# Shaping a nanobody against an acyl carrier protein

The nanobody covers a largely helical surface of an acyl carrier protein from an unclassified Mesorhizobium. Methionines and branched hydrophobic side chains fill the middle of this surface, with charged residues and tyrosines around its rim. Every structure and binding outcome here comes from computation, and none from experiment.

Target: MSSIERPVSPSGDVDAGRAGPKPAEIKDWITSYIARLLDLKPSTIGRTQTFDEIGLDSMMTIVMTEELGLWLGREIDPTSAYDHPTIERFSTHISTVQSC

Starting nanobody: QVQLQESGGGLVQAGDSLRLSCAASGRPIEDYIIGWFRQAPGKEREFVAASGRGTHYADSVKGRFTISRNNAKNTVYLQMNSLKPEDTAVYYCVAAIVVPAPDGDTFLVKYYWGQGTQVTVSS

Computed backbone of the complex, before any changes:
Amino acid sequence: MSSIERPVSPSGDVDAGRAGPKPAEIKDWITSYIARLLDLKPSTIGRTQTFDEIGLDSMMTIVMTEELGLWLGREIDPTSAYDHPTIERFSTHISTVQSC
Amino acid sequence: QVQLQESGGGLVQAGDSLRLSCAASGRPIEDYIIGWFRQAPGKEREFVAASGRGTHYADSVKGRFTISRNNAKNTVYLQMNSLKPEDTAVYYCVAAIVVPAPDGDTFLVKYYWGQGTQVTVSS
């Protein structure tokens, strides 16, 4: 296991040769991130709740979007979270958009 | 702790431009996501733009507003072009940083807000 610490996750699960995460992987990442950010159990976070209903404010949403971009290795348009304001819609949108 | 002071607001006509400044002190702006929110009378505070690893804009201002930063002056700017009456609001600068919570298992987002600067766009 490489422990190279630059913006990569320390778990070492990410394969640099992957075509990109599937929607389910993105959903799980976002759910985990929000759970850690708001100190919630992941099971209490509804995938069809809006980010606002879950408890994210706009800056938290931007922070999450930038961290997601680091994990994916690409920039994410933060307005995507406003146009697709649930975990389900946002993750589906992200998985269908090619890296710029 | 970072402290923020906005300037550059005023009264302008529809179609005019204004440039807002957010001068930071106490900490380098490089450590933060810096952004702008606005609050119109009778409405909730809404996101306008942010500068972090990239730039981020609300749909209502995309193409008209540009956020930028000058790290040497520790200052963030919001260039507002093609202003409309619906852009009338108090504009607040905000800095956000994510830090580990004391328990080590969760995060905290710390926010630092300026006092606001009024922008009024008459038709």

Numbering runs sequentially along each chain, without an antibody scheme. Edits always refer to the binder, and each mutant is compared with the current lead, the best design up to that point.

## CDR2 and the central helix

What happens when the starting design takes H56Y and D105N?

Result: Computed binding goes up sharply, and the mutant becomes the current lead. Like histidine, binder Y56 lies against target I62, E66 and P78 and hydrogen-bonds to E66, but its larger ring may fill the site better. In CDR3, N105 forms a backbone hydrogen bond with target R36. Binder D59 also gains a hydrogen bond to target Y82 and escapes a like-charge encounter with target D83. Neither edit can be credited alone.

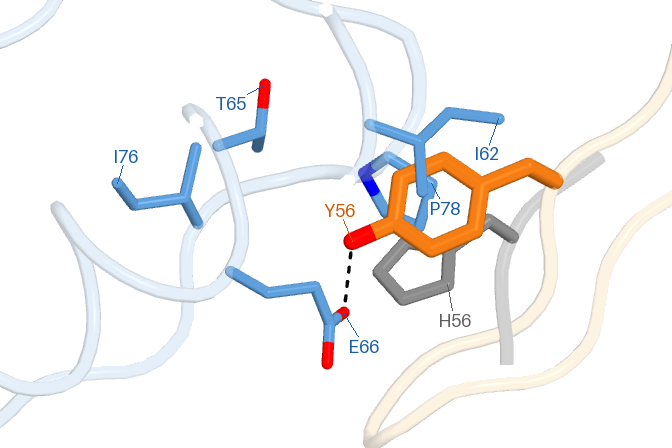
H56Y near target I62, E66 and P78, with the old side chain gray, the new one orange and the target's residues blue. The close-ups each come from a single predicted structure, whose polar contacts are dashed; only those that persist from model to model count as bonds in the text.

How does the binder respond to Y56F with T106Y?

Result: It is far less likely to bind, by the model, and the lead stays. No reliable placement emerges, so new contacts cannot be read. Phenylalanine lacks the hydroxyl that can bond to target E66, while tyrosine adds bulk where binder T106 met target D39. Either could be responsible.

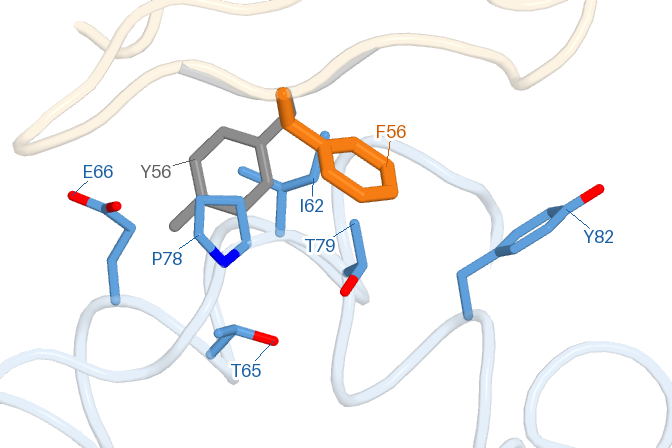
Y56F, laid onto the earlier design's pose, near target I62, E66 and P78.

What comes of I33V in CDR1 and V98I in CDR3?

Result: The pair is expected to enhance affinity, and both edits are carried forward. Binder V33 still reaches target M59, I62 and V63. Binder I98 keeps valine's contact with target V63 and extends to Y33 and L37, plausibly bridging the hydrophobic faces of neighbouring helices.

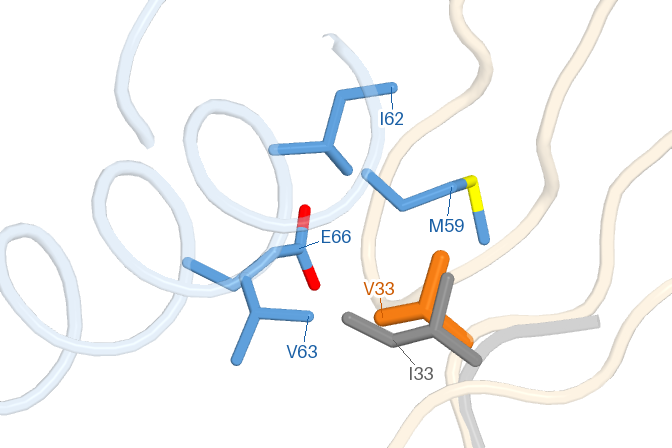
I33V beside target M59, I62 and V63.

How do T55V and Y56W fare together?

Result: Computed binding falls steeply, so both are dropped. Binder T55 only grazed target P78, and valine makes no lasting contact. Tryptophan covers the tyrosine's partners and adds target D77, but the hydrogen bond to E66 disappears, and binder D59 leaves target Y82. Extra ring surface may be a poor substitute for these polar links.

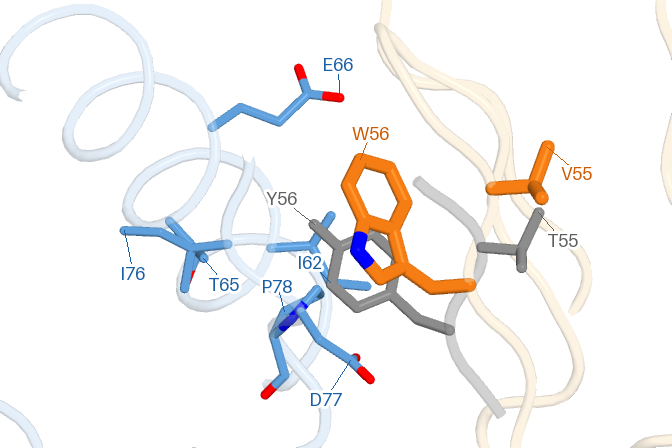
Y56W and T55V near target I62, E66, D77 and P78.

## The rim of the hydrophobic patch

What follows from T55P and I98L?

Result: The edits are expected to reduce affinity, and the lead is unchanged. Proline remains at the fringe of target P78. Leucine keeps target Y33 but trades L37 and V63 for charged E67, suggesting that branching matters here. Binder G54 loses its backbone bond to target E66, although binder R53 finds new backbone partners.

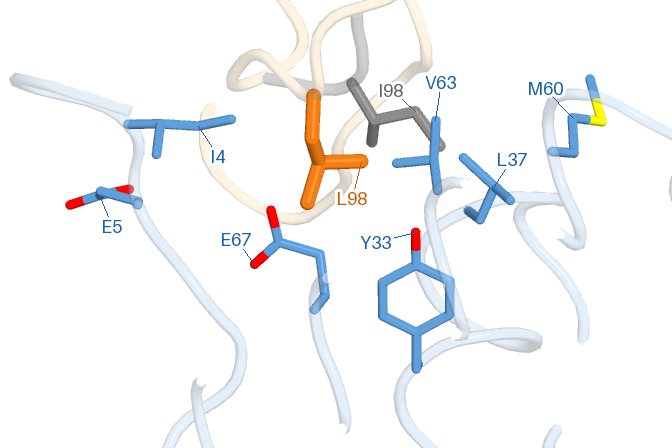
I98L among target Y33, L37, V63 and E67.

What if the binder carries Y56L and D59V?

Result: Binding becomes much less likely in the model, and neither edit is kept. Leucine touches target I62 and T79 but gives up E66 and P78, and binder G54 also lets go of E66. Valine loses the aspartate's hold on target Y82. Neither new side chain can hydrogen-bond, which probably matters on this polar rim.

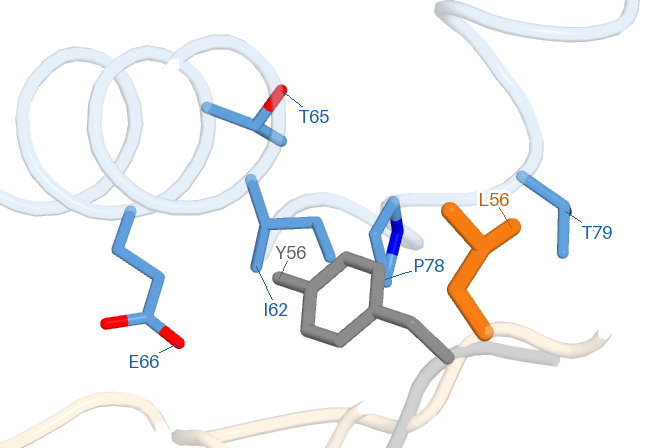
Y56L near target I62, E66, P78 and T79.

What is the effect of Y56F alongside Y111F?

Result: A large drop in computed binding leaves the lead in place. The model cannot settle on an arrangement for the complex. In the lead, binder Y56 and Y111 hydrogen-bond to target E66 and D57 respectively. Only the hydroxyls are removed, so at least one of them appears important.

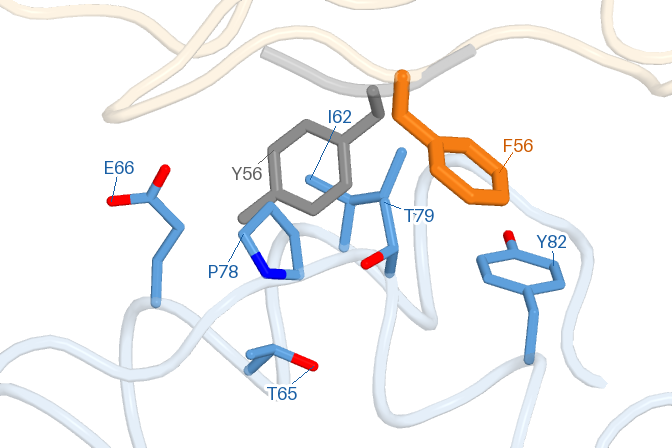
Y56F beside target I62, E66 and P78.

## CDR3 and the neighbouring loops

Where do F107L and L108E take the design?

Result: Computed binding goes up, making this mutant the current lead. Like phenylalanine, binder L107 nestles against target Y33, R36 and L37 and keeps the main-chain hydrogen bond with R36. E108 merely brushes target L37. The contacts change too little to explain the gain.

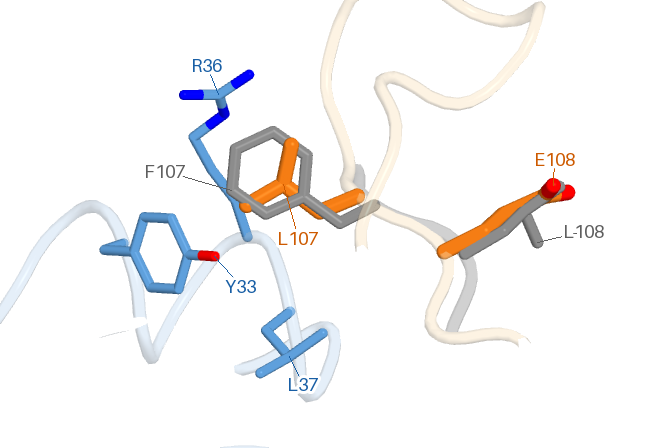
F107L and L108E beside target Y33, R36 and L37.

What do A96L and A101V do?

Result: This mutant is less likely to bind, by the model, and is set aside. Binder L96 adds target V63 to its contact with M59, but binder V33 loses target I62 and binder I98 loses target Y33. The larger side chain may displace its neighbours. Position 101 stays away from the target.

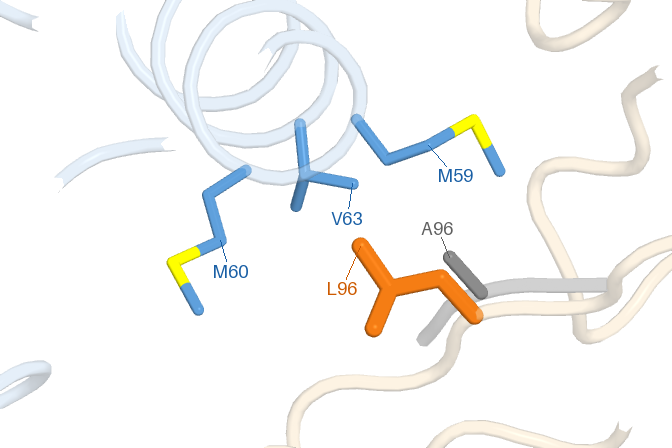
A96L near target M59, M60 and V63.

How does A50V combined with N105G compare?

Result: The pair is expected to reduce affinity greatly, and is discarded. Binder V50 presses on target I62, which alanine only skimmed, while binder V33 loses I62 and binder G54 its bond to target E66. Glycine, like asparagine, scarcely meets target R36. Crowding in the centre and a looser CDR3 are both possible causes.

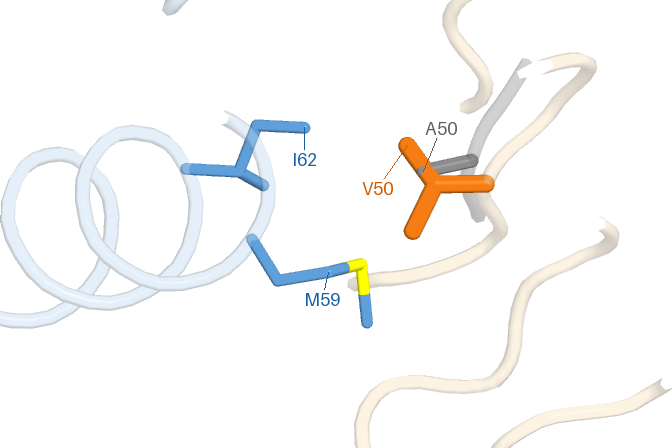
A50V next to target M59 and I62.

What changes with T55S and V109L?

Result: Computed binding goes down, so the lead holds. Serine stays marginal at target P78. Binder L109 keeps target M60 but loses L37, and binder V94 and A96 both leave target M59. A new salt bridge from binder R53 to target E66 apparently cannot offset the weaker hydrophobic packing.

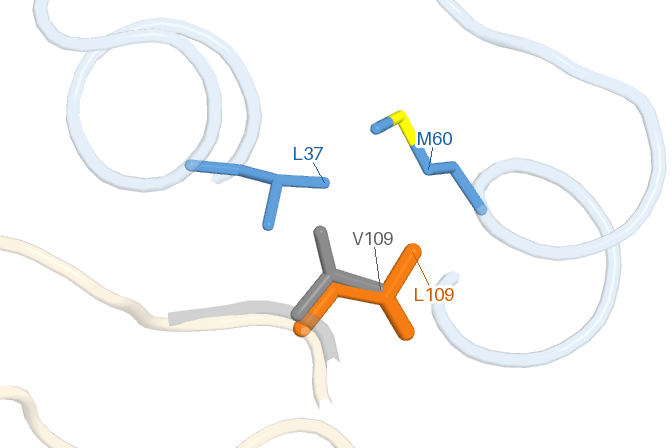
V109L beside target L37 and M60.

What is the outcome of T55P with L107W?

Result: Predicted affinity drops heavily, and the edits go no further. Proline has no stable contact with the target. Tryptophan retains target Y33 and the backbone bond to R36, but reaches P7 in place of L37. It may be too large to sit against the hydrophobic patch.

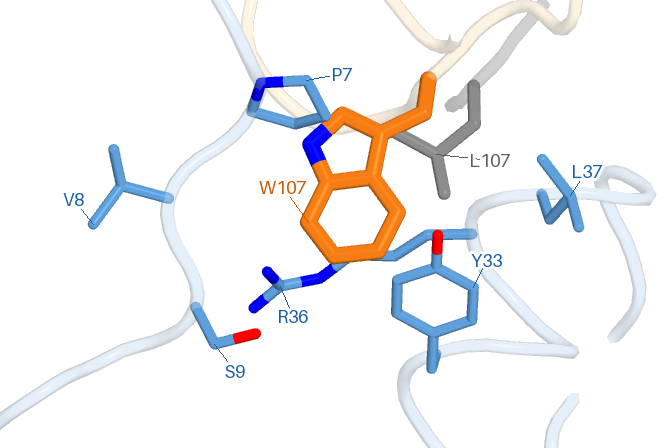
L107W near target P7, Y33, R36 and L37.

## The centre and flanks of the interface

How does the design take G35F and R53L?

Result: By the model it is much less likely to bind, and the lead remains. Binder L53 preserves arginine's contacts with target E66 and L70, though without a positive charge beside the glutamate. Binder F35 spreads over target M59, I62 and V63, while binder V33 loses M59 and I62. The ring may be intruding on space already well filled.

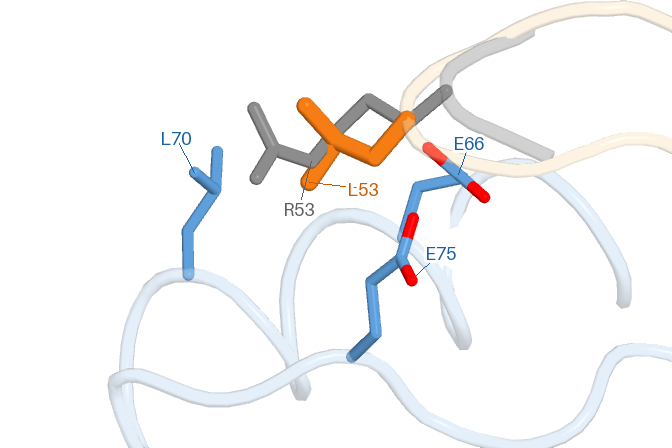
R53L near target E66, L70 and E75.

What results from Y56L plus Y111P?

Result: Computed binding declines sharply, and neither edit survives. The predicted complex is too uncertain to interpret. The edits remove the tyrosines that bond to target E66 and D57, and proline may also distort the end of CDR3.

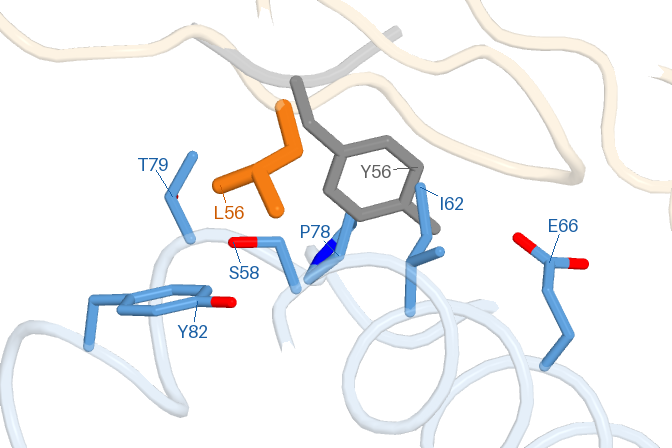
Y56L near target I62, E66, P78 and Y82.

What about Y56M paired with L107V?

Result: A large reduction in affinity is expected, so the lead stands. Methionine contacts target I62 and Y82 instead of bonding to E66, and binder G54 loses E66 too. The shorter V107 keeps its backbone bond to target R36 but no longer reaches Y33. Both flanks seem to lose grip.

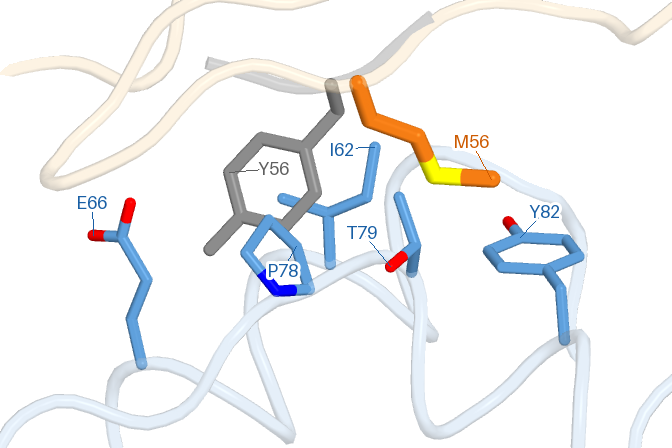
Y56M among target I62, E66, P78 and Y82.

How does L107V behave when joined by D59L?

Result: Computed binding goes far down, and this pair is also left behind. Binder L59 loses target Y82. Valine again misses target Y33, and this time the backbone bond to R36 goes as well, as does binder I98's contact with target L37. Valine may be too short here, though it is never tested alone.

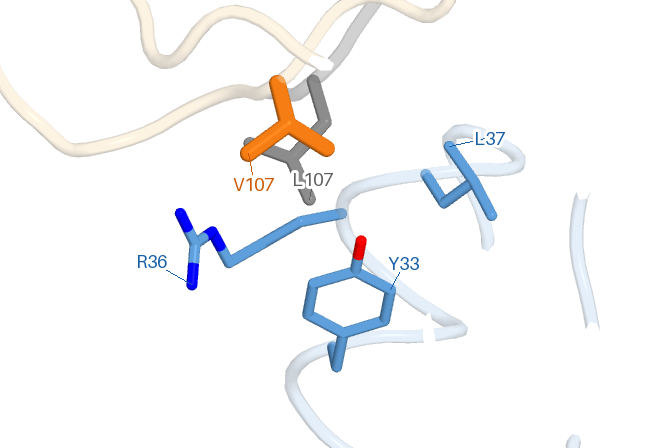
L107V beside target Y33, R36 and L37.

What happens with V33A and Y56W?

Result: The model makes binding far less likely, and the lead is retained. Binder A33 hardly reaches target M59 and V63 and loses I62, probably leaving a gap. Tryptophan lies against target I62, P78 and Y82, again without a hydrogen bond to E66.

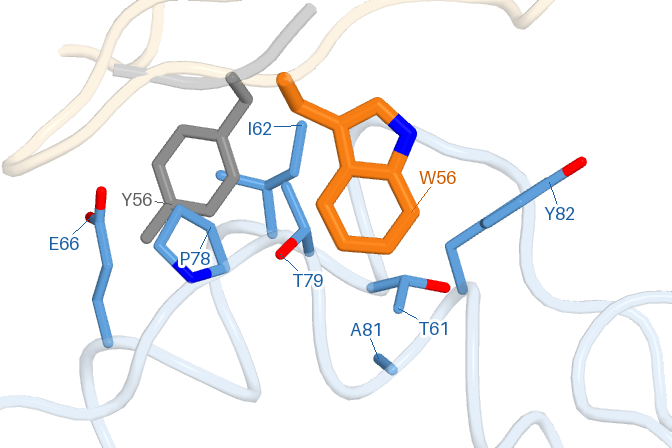
Y56W near target I62, E66, P78 and Y82.

How do T55Y and I98Q affect the interface?

Result: They are expected to reduce affinity and are not adopted. Even a tyrosine at binder position 55 only skims target P78. Glutamine hydrogen-bonds to target Y33 and touches E67 but abandons L37 and V63. As with leucine, losing those hydrophobic partners is a plausible cost.

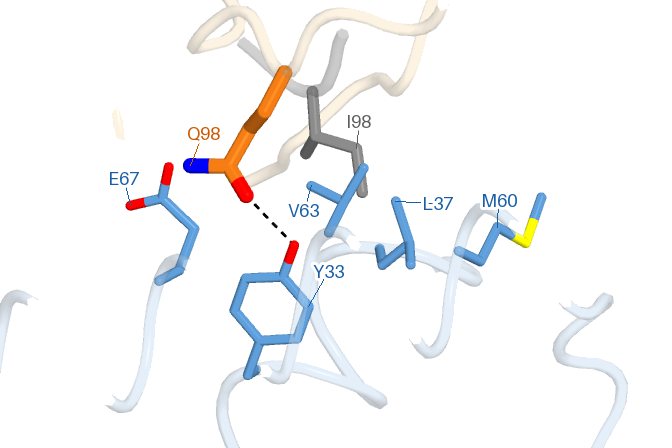
I98Q among target Y33, L37, V63 and E67.

What do G54H and D59W bring?

Result: Computed binding is essentially unchanged, and the lead stays. Binder H54 keeps the backbone bond to target E66 and adds contacts with E75 and P78. Binder W59 rests against target Y82 without hydrogen-bonding to it. Gain and loss may cancel, or both may be small.

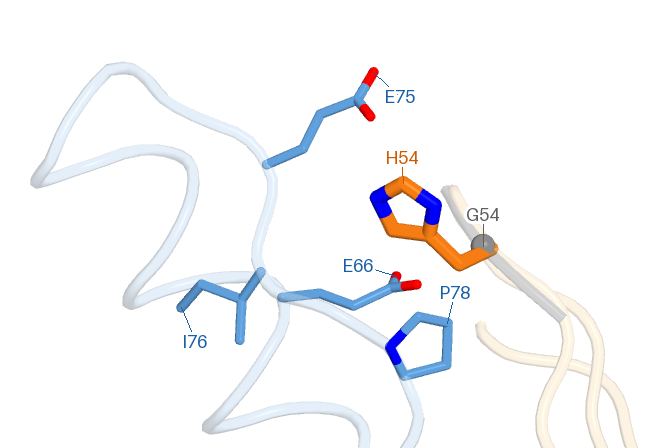
G54H near target E66, E75 and P78.

## The complete interface

The best design is the lead established by F107L and L108E, which also carries H56Y, D105N, I33V and V98I. Its interface is confidently modelled, and its predicted binding is far better than that of the starting nanobody.

Final nanobody: QVQLQESGGGLVQAGDSLRLSCAASGRPIEDYVIGWFRQAPGKEREFVAASGRGTYYADSVKGRFTISRNNAKNTVYLQMNSLKPEDTAVYYCVAAIIVPAPDGNTLEVKYYWGQGTQVTVSS

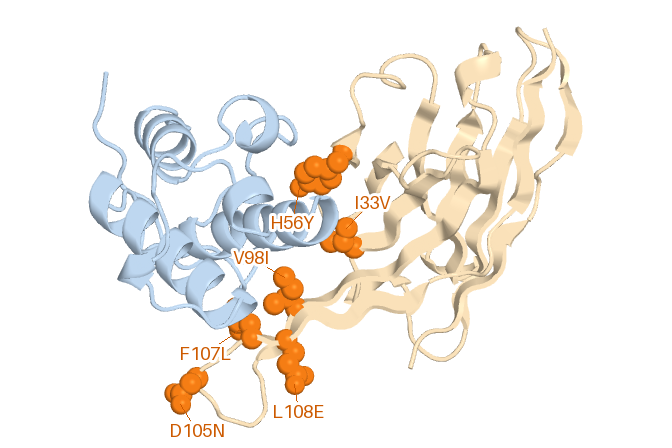
The whole final complex, with the target pale blue, the binder pale orange and side chains that differ from the start shown as orange spheres.

## What this target wants

Because the edits came in pairs, preferences at single positions are inferences. Over target M59, I62 and V63, the predictions favor compact hydrophobic side chains: binder V33, V94 and A96, flanked by framework F37 and F47. Toward target Y33, L37 and M60, they favor isoleucine at binder position 98, valine at 109 and leucine at 107, whose backbone bonds to target R36.

On the rim, they favor rings that can hydrogen-bond to acids: binder Y56 for target E66 and Y111 for target D57. The backbones of binder R53 and G54 also hold E66. Binder D59 bonds to target Y82, although a mutant with tryptophan there and histidine at 54 fares about equally.

The predictions argue against added bulk at binder positions 35, 50 and 96, alanine at 33, valine or leucine at 59, and valine or tryptophan at 107. Above all, they favor keeping the hydrogen bond from position 56 and the hydrophobic contacts with target L37, since new contacts elsewhere do not make up for them in these mutants.